# Changing a nanobody against a bacterial acylphosphatase

The target is a bacterial acylphosphatase, a small enzyme that hydrolyses acyl phosphates. The site considered here spans two helices, a loop and the neighbouring strands, and it mixes charged side chains with nonpolar patches.

Target sequence: METMHLLISGKVQGVFFRETSRRLAEKLHINGWIKNCADGKVEAVVTGDKSEVEQFIEFCKTGPERAFVEKVEVSKREKTDFKKFEVIRNH

The binder is a 125-residue nanobody (VHH) that starts as: QVQLQESGGGLVQAGGSLRLSCTTSGFTSLNVRLSWFRQAPGEEREFVGAIMRIGGITDYADSVKGRFTISRDNAKNTFYLQMNSLKTEDTAVYYCAALEKKPGRPSYGEGDYYWGQGTQVTVSS

Predicted structure:
């Protein structure tokens, strides 16, 4: 089990990135959260088995069909257990 | 380079079932959306459903939800369309298709899909 932080740049908001990521996280048994940032990026923190987290990161490098991902910044974080994968929504 | 080949089409009575197969080869990316489309005579090509290679997430058109199921067998490089409770309006040529997304480039539009040659499904009343 490992925890990773992702910062995803590009045309990544308004393209179902967060919802597609939530559905993928359920299939991969990944918990954590994902949110849209005010600067137009998408940010996530994910905890799961190493191979499943690697698959999640690989998906994020291209994103859902209508996304255009320019960059994914990945950093390891102190292991954090989450109970679910949450889509964080702000107004 | 990328190749797709459908099989399993045929004639079936309404209420019956049929399973289509699509054998695939030549992908270089893990981020592949594997799709079924269909086209009836005189109609535009219609999305039926899809499965993502990573994680196996499926999506379906509303007209087939609950009746059609997409699955995959990665060891055989094959994905399937299981069609149950078939209706005469399901009569069409069915195509398998793939969209291969690569990092740093958007994949967009029909020109970015790889297509099979199609298989006829005919549902009689």
């Amino acid at each position: 089990m490992e925890t990773m932080h992702l910062l995803i740049s590009g045309k990544v908001q308004g393209v179902f990135f967060r919802e597609t990521s939530r559905r993928l996280a359920e299939k991969l048994h990944i918990n954590g959260w994902i949110k849209n940032c005010a600067d137009g990026k998408v940010e996530a923190v994910v905890t799961g088995d190493k191979s499943e987290v690697e698959q999640f990161i690989e998906f994020c490098k291209t994103g859902p069909e209508r996304a255009f991902v320019e960059k994914v910044e990945v950093s390891k974080r102190e292991k954090t257990d989450f109970k679910k994968f949450e889509v964080i929504r702000n107004h | 380079q990328v190749q797709l080949q459908e099989s399993g089409g045929g004639l079936v009575q309404a209420g019956g079932s049929l399973r289509l197969s699509c054998t695939t080869s030549g992908f270089t990316s893990l981020n592949v959306r594997l799709s079924w489309f269909r086209q009836a005579p005189g109609e535009e090509r219609e999305f039926v459903g899809a499965i993502m290679r990573i994680g196996g997430i499926t999506d379906y058109a509303d007209s087939v939800k609950g009746r059609f199921t997409i699955s995959r067998d990665n060891a055989k490089n094959t994905f399937y369309l299981q069609m149950n409770s078939l209706k005469t309006e399901d009569t069409a040529v069915y195509y398998c298709a793939a969209l291969e997304k690569k990092p740093g480039r958007p994949s967009y539009g029909e020109g970015d899909y790889y297509w099979g040659q199609g298989t006829q499904v005919t549902v009689s009343s």

Numbering runs sequentially along each chain and follows no antibody scheme. All structures and binding effects described here are computed rather than measured. Each mutant is made from and compared with the template, meaning the best design so far.

## Pro106Arg

Pro106, in the binder's CDR3 loop, rests against target Phe68. Is Pro106Arg predicted to compromise recognition of the target?

No, predicted recognition is about the same, and the template is kept. The mutant has no reliable modelled placement, so what the arginine touches is unknown.

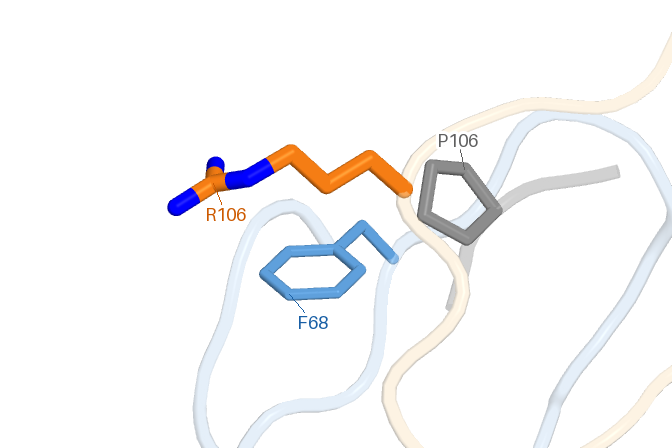
Pro106Arg beside target Phe68, with the old side chain gray, the new one orange and the target blue. Throughout, dashed lines are the polar contacts of just the one model drawn; the text follows the consensus of the predictions, so the two can differ.

## Gly55Ala + Gly104Ile

Binder Gly55 in CDR2 grazes target Leu24 and Lys27, while Gly104 in CDR3 grazes target Lys61 and Phe68. Assume Gly55Ala + Gly104Ile is introduced. Is binding predicted to drop?

Yes, it is predicted to drop, and both glycines stay. No dependable arrangement of the complex emerges. Either site may lack room for a side chain or need glycine's backbone freedom, but the two effects cannot be separated.

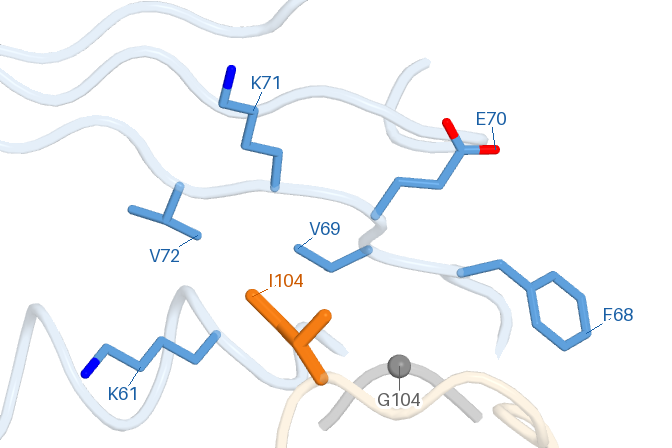
Gly104Ile with target Lys61 and Phe68 through Val72.

## Pro103Met

Pro103 in the binder's CDR3 sits against target Thr62. Would Pro103Met make a stronger or a weaker candidate for binding?

Stronger, the prediction suggests, and it becomes the template. Met103 reaches target Lys61 on the helix and Val69, Glu70 and Lys71 on the strand. Binder Gly104 gains a backbone-to-backbone hydrogen bond with target Val69, and binder Ile54 now meets target Glu58. The longer nonpolar side chain probably fills space between helix and strand, where even lysines offer hydrocarbon stems to lean on.

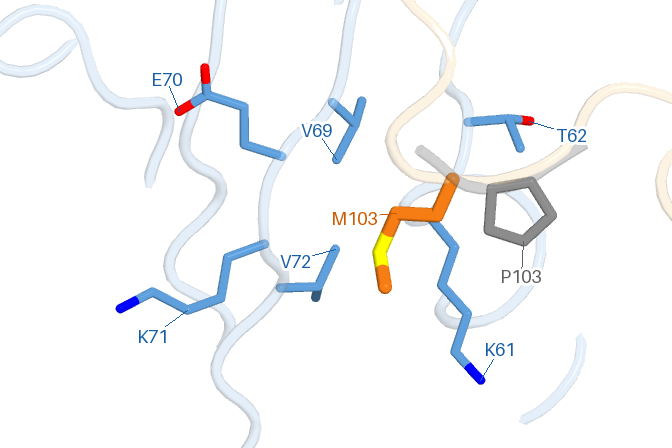
Pro103Met with target Lys61, Thr62 and Val69 through Val72.

## Val32Ala + Arg33Tyr

In the binder's CDR1, Val32 makes no lasting target contact, while Arg33 lies against target Glu65 and forms a salt bridge with it. Is Val32Ala + Arg33Tyr expected to compromise recognition?

No, predicted recognition improves, and both changes join the template. Tyr33 still lies against target Glu65, without the salt bridge. The backbones of binder Gly55 and Gly56 gain hydrogen bonds to target Lys27, which also comes near the like charge of binder framework Arg72. Binder Ile54 leaves target Leu24, and binder Asn31 and Lys101 lose bonds to the backbones of target Glu58 and Thr62, respectively. A better overall seating may explain the gain, though neither change can be credited alone.

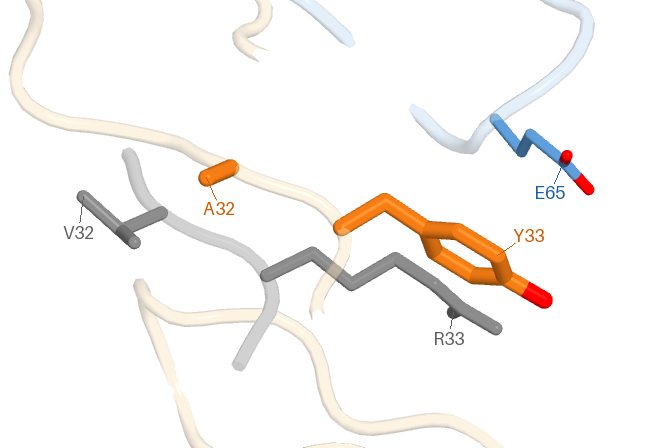
Val32Ala + Arg33Tyr with target Glu65.

## Met103Pro + Tyr108Arg

In CDR3, binder Met103 nestles against target Lys61, Val69 and Lys71, and Tyr108 brushes target Phe68. With Met103Pro + Tyr108Arg introduced, is binding predicted to drop?

Yes, it is predicted to drop steeply, so the template stands. Pro103 falls back to target Thr62, Arg108 finds no steady partner, and the CDR2 glycines lose their bonds to target Lys27. Small gains elsewhere do not compensate. Losing the reach to the strand is a likely cause, although Arg108 may contribute.

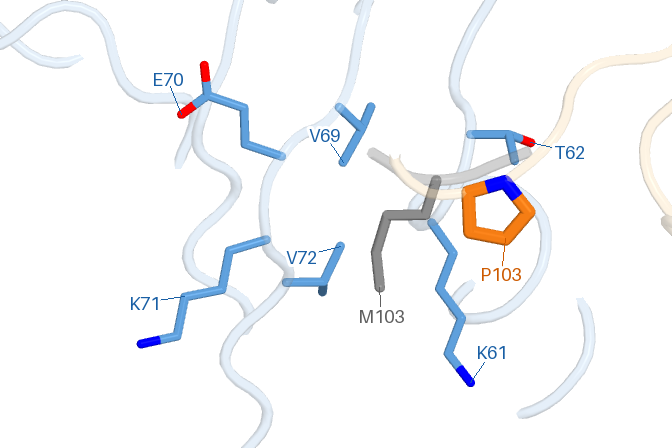
Met103Pro with target Lys61, Thr62 and Val69 through Val72.

## Thr58Asp

Binder Thr58 in CDR2 hydrogen-bonds through its backbone to target Arg23. Would the Thr58Asp mutant be a stronger or a weaker candidate?

Much weaker, by prediction, and it is set aside. Asp58 keeps the backbone bond but forms no salt bridge with the arginine. Binder Tyr33 gains contacts with target Pro64 and Glu65, while binder Gly55 loses its bond to target Lys27. These shifts do not readily explain so large a loss.

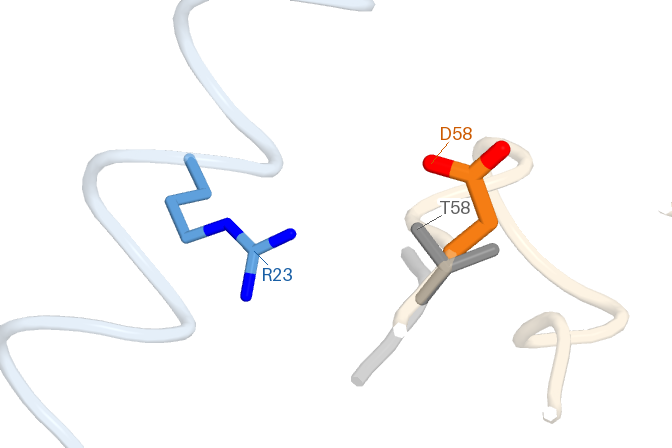
Thr58Asp with target Arg23.

## Met103Arg

The binder's Met103 lies among target Lys61, Val69 and Lys71. Does Met103Arg compromise predicted recognition?

Yes, predicted recognition suffers badly, and methionine stays. The mutant cannot be placed with confidence. Arginine has the length, but a positive charge between two target lysines is plausibly repelled.

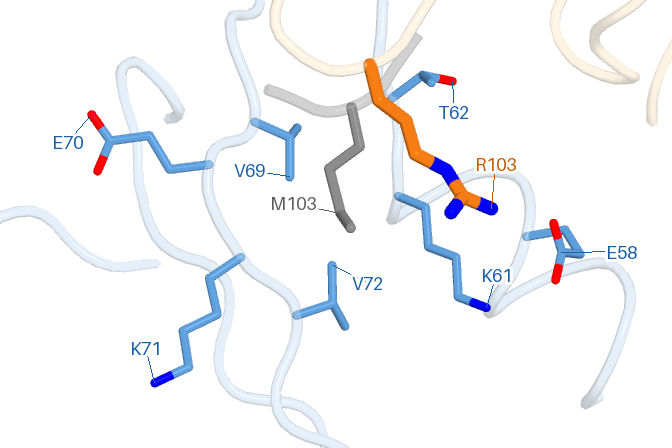
Met103Arg with target Glu58, Lys61, Thr62 and Val69 through Val72.

## Gly55Lys

The backbone of binder Gly55 hydrogen-bonds to target Lys27. Suppose Gly55Lys is made. Is binding predicted to fall?

Yes, it is predicted to fall sharply, and the template is unchanged. There is no trustworthy complex to inspect. A side chain may crowd or strain this part of CDR2, and lysine would also bring positive charge near target Lys27.

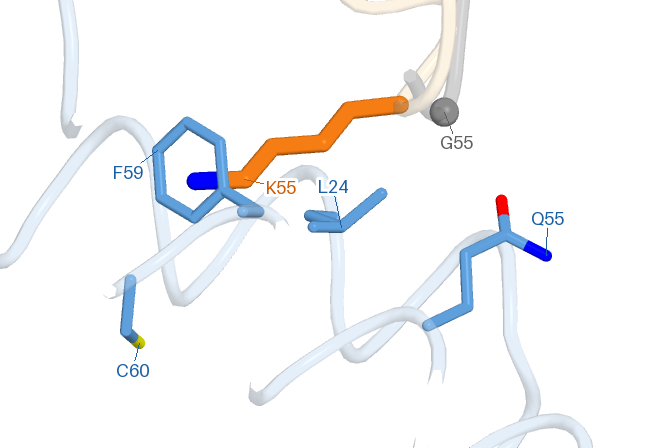
Gly55Lys laid onto the template's pose, with target Leu24, Gln55, Phe59 and Cys60.

## Tyr33Asn + Lys101Ile

Binder Tyr33 leans on target Glu65. Lys101 in CDR3 touches target Thr62 and Glu65 and hydrogen-bonds to the backbone of target Pro64, Glu65 and Ala67. Would Tyr33Asn + Lys101Ile give a stronger or a weaker candidate?

A far weaker one is predicted, and neither change is kept. Its placement is uncertain, but isoleucine has no amino group to offer the loop's backbone oxygens, and asparagine lacks tyrosine's broad ring. Either loss could matter.

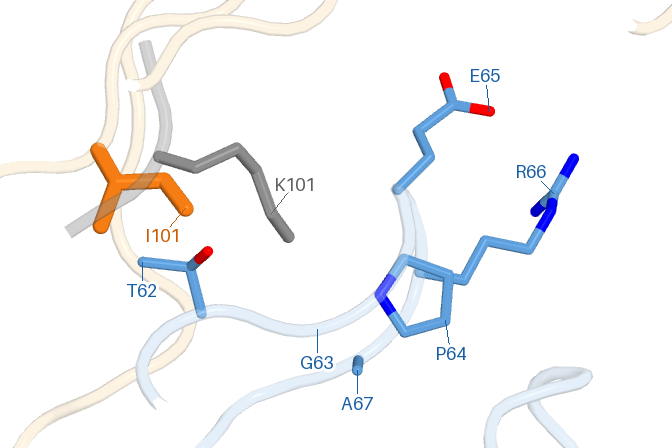
Lys101Ile laid onto the template's pose, with target Thr62 through Ala67.

## Ile54Val + Gly55Asn + Lys102Asp

In CDR2, Ile54 presses on target Glu58 and Phe59, and Gly55 bonds to target Lys27. In CDR3, Lys102 only skims target Thr62. Is Ile54Val + Gly55Asn + Lys102Asp predicted to compromise recognition?

Yes, the predicted loss is severe, and the template stays. No clear binding arrangement is found. Shorter reach at binder position 54, loss of the glycine and the charge reversal are all possible causes.

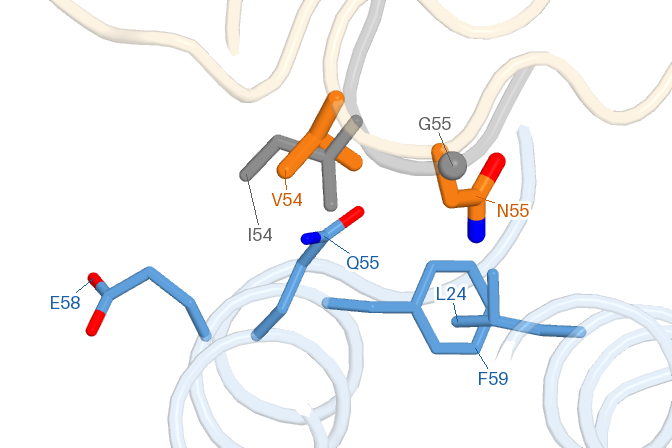
Ile54Val + Gly55Asn laid onto the template's pose, with target Leu24, Gln55, Glu58 and Phe59.

## Asn31Arg

Asn31 in the binder's CDR1 hydrogen-bonds to target Thr62. Assume Asn31Arg is introduced. Is binding predicted to drop?

Yes, it is predicted to drop a long way, so asparagine remains. Arg31 lies along target Glu58 and Thr62 and forms a salt bridge with the glutamate, but binder Asp59 loses its salt bridge with target Arg23. Fitting the larger residue may shift the binder at the expense of that existing pair.

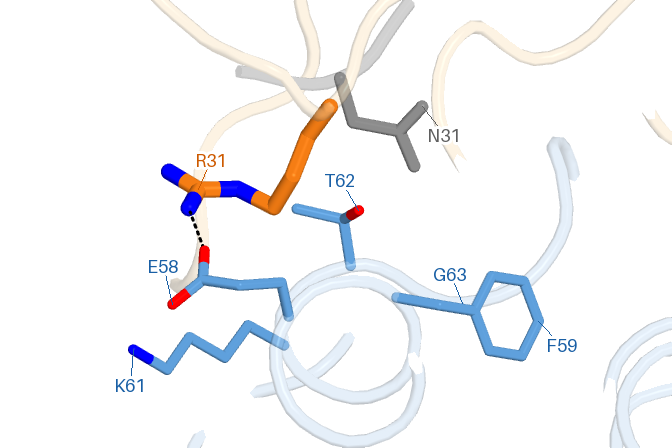
Asn31Arg with target Glu58, Phe59, Lys61, Thr62 and Gly63.

## Thr58Pro + Met103Glu

Binder Thr58 offers its backbone to target Arg23, and binder Met103 contacts target Lys61, Val69 and Lys71. Would Thr58Pro + Met103Glu be a stronger or a weaker candidate?

Far weaker, the prediction says, and it is not carried forward. Its position on the target is unresolved. Proline could distort the CDR2 backbone, and glutamate puts a charge where a nonpolar chain sat, but this mutant cannot distinguish the two.

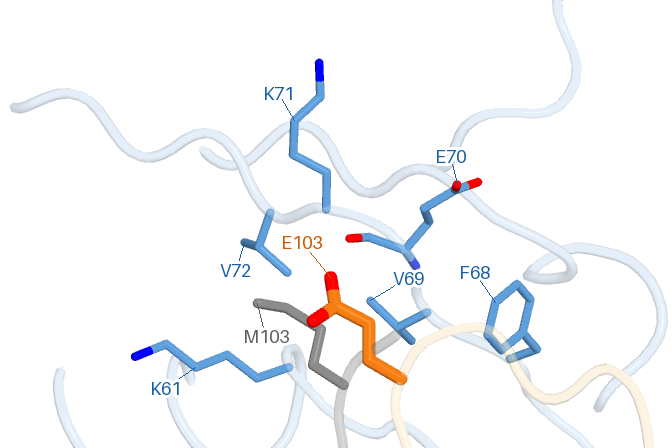
Met103Glu laid onto the template's pose, with target Lys61 and Phe68 through Val72.

## Met103Glu

Binder Met103 touches two target lysines, Lys61 and Lys71, as well as Val69. Does Met103Glu alone compromise predicted recognition?

Yes, this single change is enough for a large predicted loss, and the template holds. Glu103 touches target Lys61 and Thr62, leaves the strand and sits near the like charge of target Glu58. The CDR2 glycines also lose their bonds to target Lys27. The flanking lysines seem to serve as packing surfaces more than as charge partners.

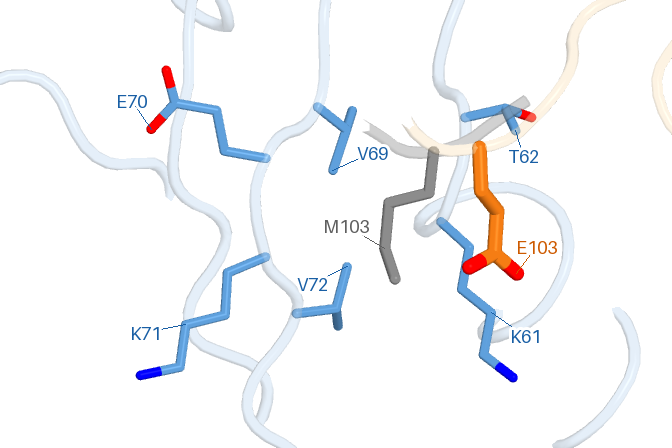
Met103Glu with target Lys61, Thr62 and Val69 through Val72.

## Leu30Arg + Met103Trp

Leu30 in CDR1 just reaches target Glu58, while binder Met103 fits against target Lys61, Val69 and Lys71. If Leu30Arg + Met103Trp is introduced, is binding predicted to drop?

Yes, a large drop is predicted, and both changes are discarded. Arg30 remains marginal. Trp103 touches target Lys61, Lys71 and Val72 but not Val69, which also loses its backbone bond with binder Gly104. The ring may be too bulky to let CDR3 lie against the strand, though Arg30 could share responsibility.

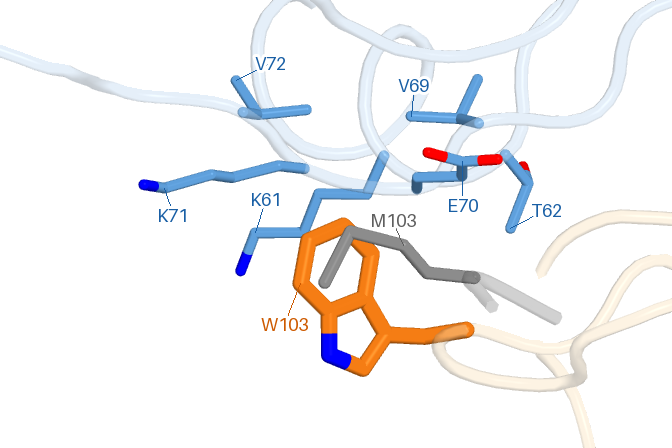
Met103Trp with target Lys61, Thr62 and Val69 through Val72.

## Pro106Tyr + Tyr108Arg

Binder Pro106 rests on target Phe68, which binder Tyr108 touches lightly. Would Pro106Tyr + Tyr108Arg make a stronger or a weaker candidate?

Weaker, as modelled, so the template is retained. Tyr106 still meets target Phe68, Arg108 has no stable contact, and binder Gly55 loses its bond to target Lys27. Both mutants carrying Tyr108Arg fare poorly, which casts suspicion on it without isolating it.

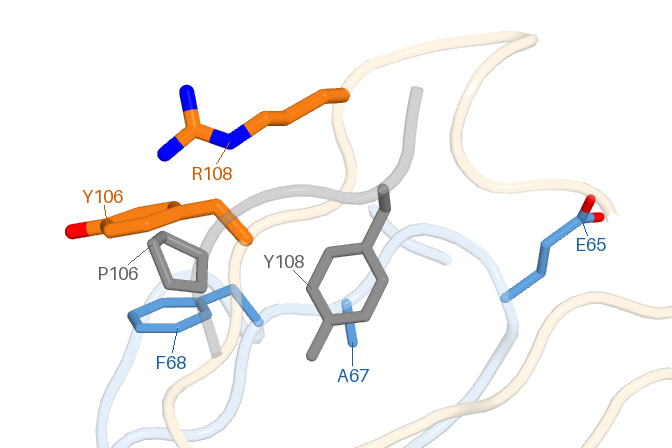
Pro106Tyr + Tyr108Arg with target Glu65, Ala67 and Phe68.

## Met103Gly

The side chain of binder Met103 spans target Lys61, Val69 and Lys71. Is Met103Gly expected to compromise recognition?

Yes, predicted recognition is greatly compromised, and the change is dropped. No convincing complex is obtained. Glycine probably leaves the space between helix and strand empty, and it may loosen CDR3.

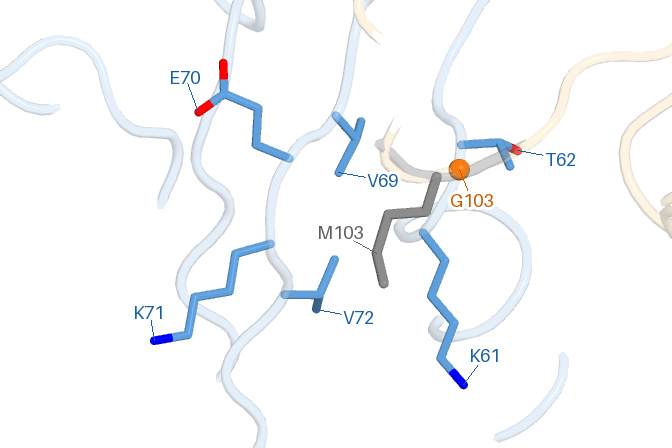
Met103Gly with target Lys61, Thr62 and Val69 through Val72.

## Met103Ile + Arg105Tyr + Asp112Asn

Within CDR3, Met103 contacts target Lys61, Val69 and Lys71, Arg105 grazes target Phe68, and Asp112 has no steady target partner. Assume Met103Ile + Arg105Tyr + Asp112Asn is introduced. Is binding predicted to drop?

No, it is predicted to rise, and this mutant becomes the template. Ile103 keeps methionine's partners and adds target Glu70, while Tyr105 and Asn112 stay as peripheral as their predecessors. A stiffer nonpolar side chain of similar size may suit the site, but the other changes could help by shaping the loop.

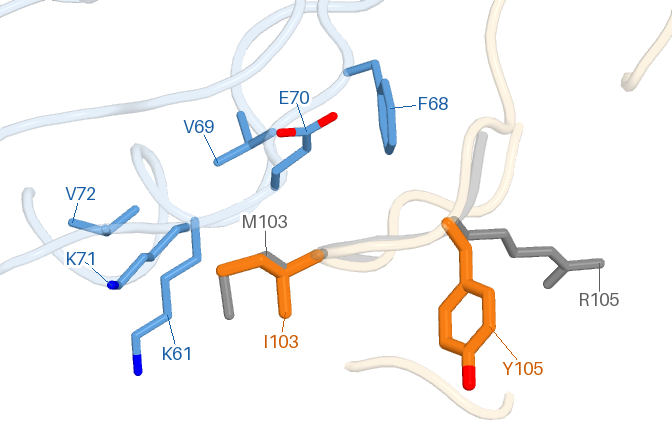
Met103Ile + Arg105Tyr with target Lys61 and Phe68 through Val72.

## Asn31Phe + Asp59Ser

Binder Asn31 touches and hydrogen-bonds to target Thr62, and Asp59 in CDR2 forms a salt bridge with target Arg23. Would Asn31Phe + Asp59Ser be a stronger or a weaker candidate?

Much weaker, by prediction, so the template stays. Neither new residue holds a target contact, and binder Lys101 no longer rests against target Glu65. Binder Met52 gains target Thr20 and Leu24, but this apparently cannot replace the lost polar pairings.

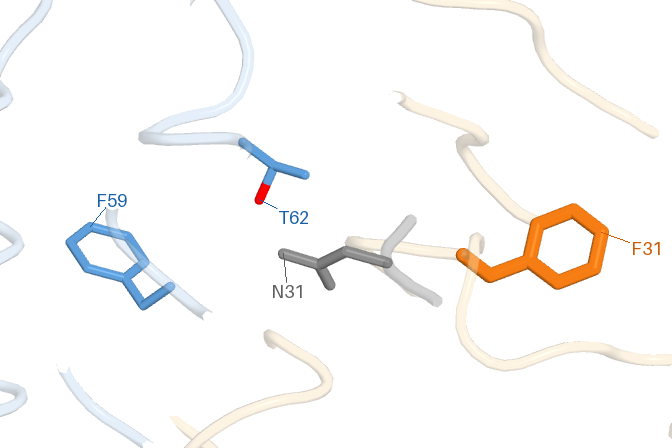
Asn31Phe with target Phe59 and Thr62.

## The resulting design

The best design overall carries Val32Ala + Arg33Tyr + Pro103Ile + Arg105Tyr + Asp112Asn relative to the start. It is predicted to be a far better binder than the starting nanobody, and its interface is modelled with confidence.

Its sequence: QVQLQESGGGLVQAGGSLRLSCTTSGFTSLNAYLSWFRQAPGEEREFVGAIMRIGGITDYADSVKGRFTISRDNAKNTFYLQMNSLKTEDTAVYYCAALEKKIGYPSYGEGNYYWGQGTQVTVSS

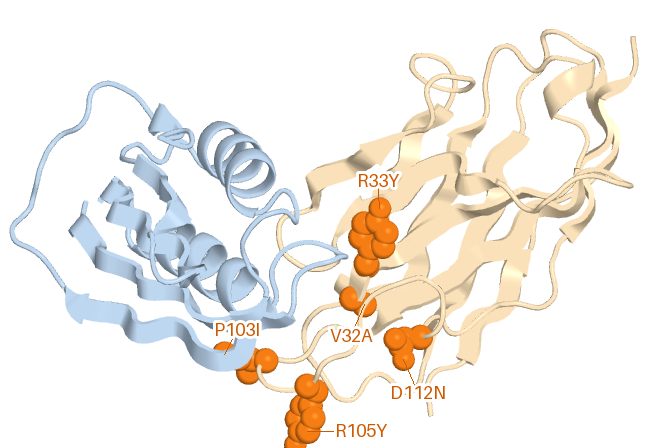
The whole complex, with the target pale blue, the binder pale orange and side chains that differ from the start as orange spheres.

## What this target wants from a binder

The predictions favor a medium-sized nonpolar side chain at binder position 103, methionine or isoleucine, lying between target Lys61 and the Val69 to Lys71 strand. Beside it, binder Gly104 pairs with the backbone of target Val69. On the target's loop, the favored designs keep binder Lys101 bonding to the backbone, with binder Tyr33 and Tyr113 meeting target Glu65. Binder Asn31 supplies a small polar partner for target Thr62.

Along the helices, the predictions favor nonpolar Met52, Ile54 and Ile57 in CDR2 over target Phe59 and Leu24. They also favor binder Gly55 and Gly56 presenting their backbones to target Lys27, and binder Thr58 and Asp59 engaging target Arg23.

They argue against charge, glycine, proline and probably great bulk at binder position 103, and against Thr58Asp or large residues at binder position 31. Every mutant that replaces binder Gly55 also fares worse. Adding a charge merely because an opposite one lies nearby is not rewarded here, and close fit with intact backbone hydrogen bonds appears to be the better guide.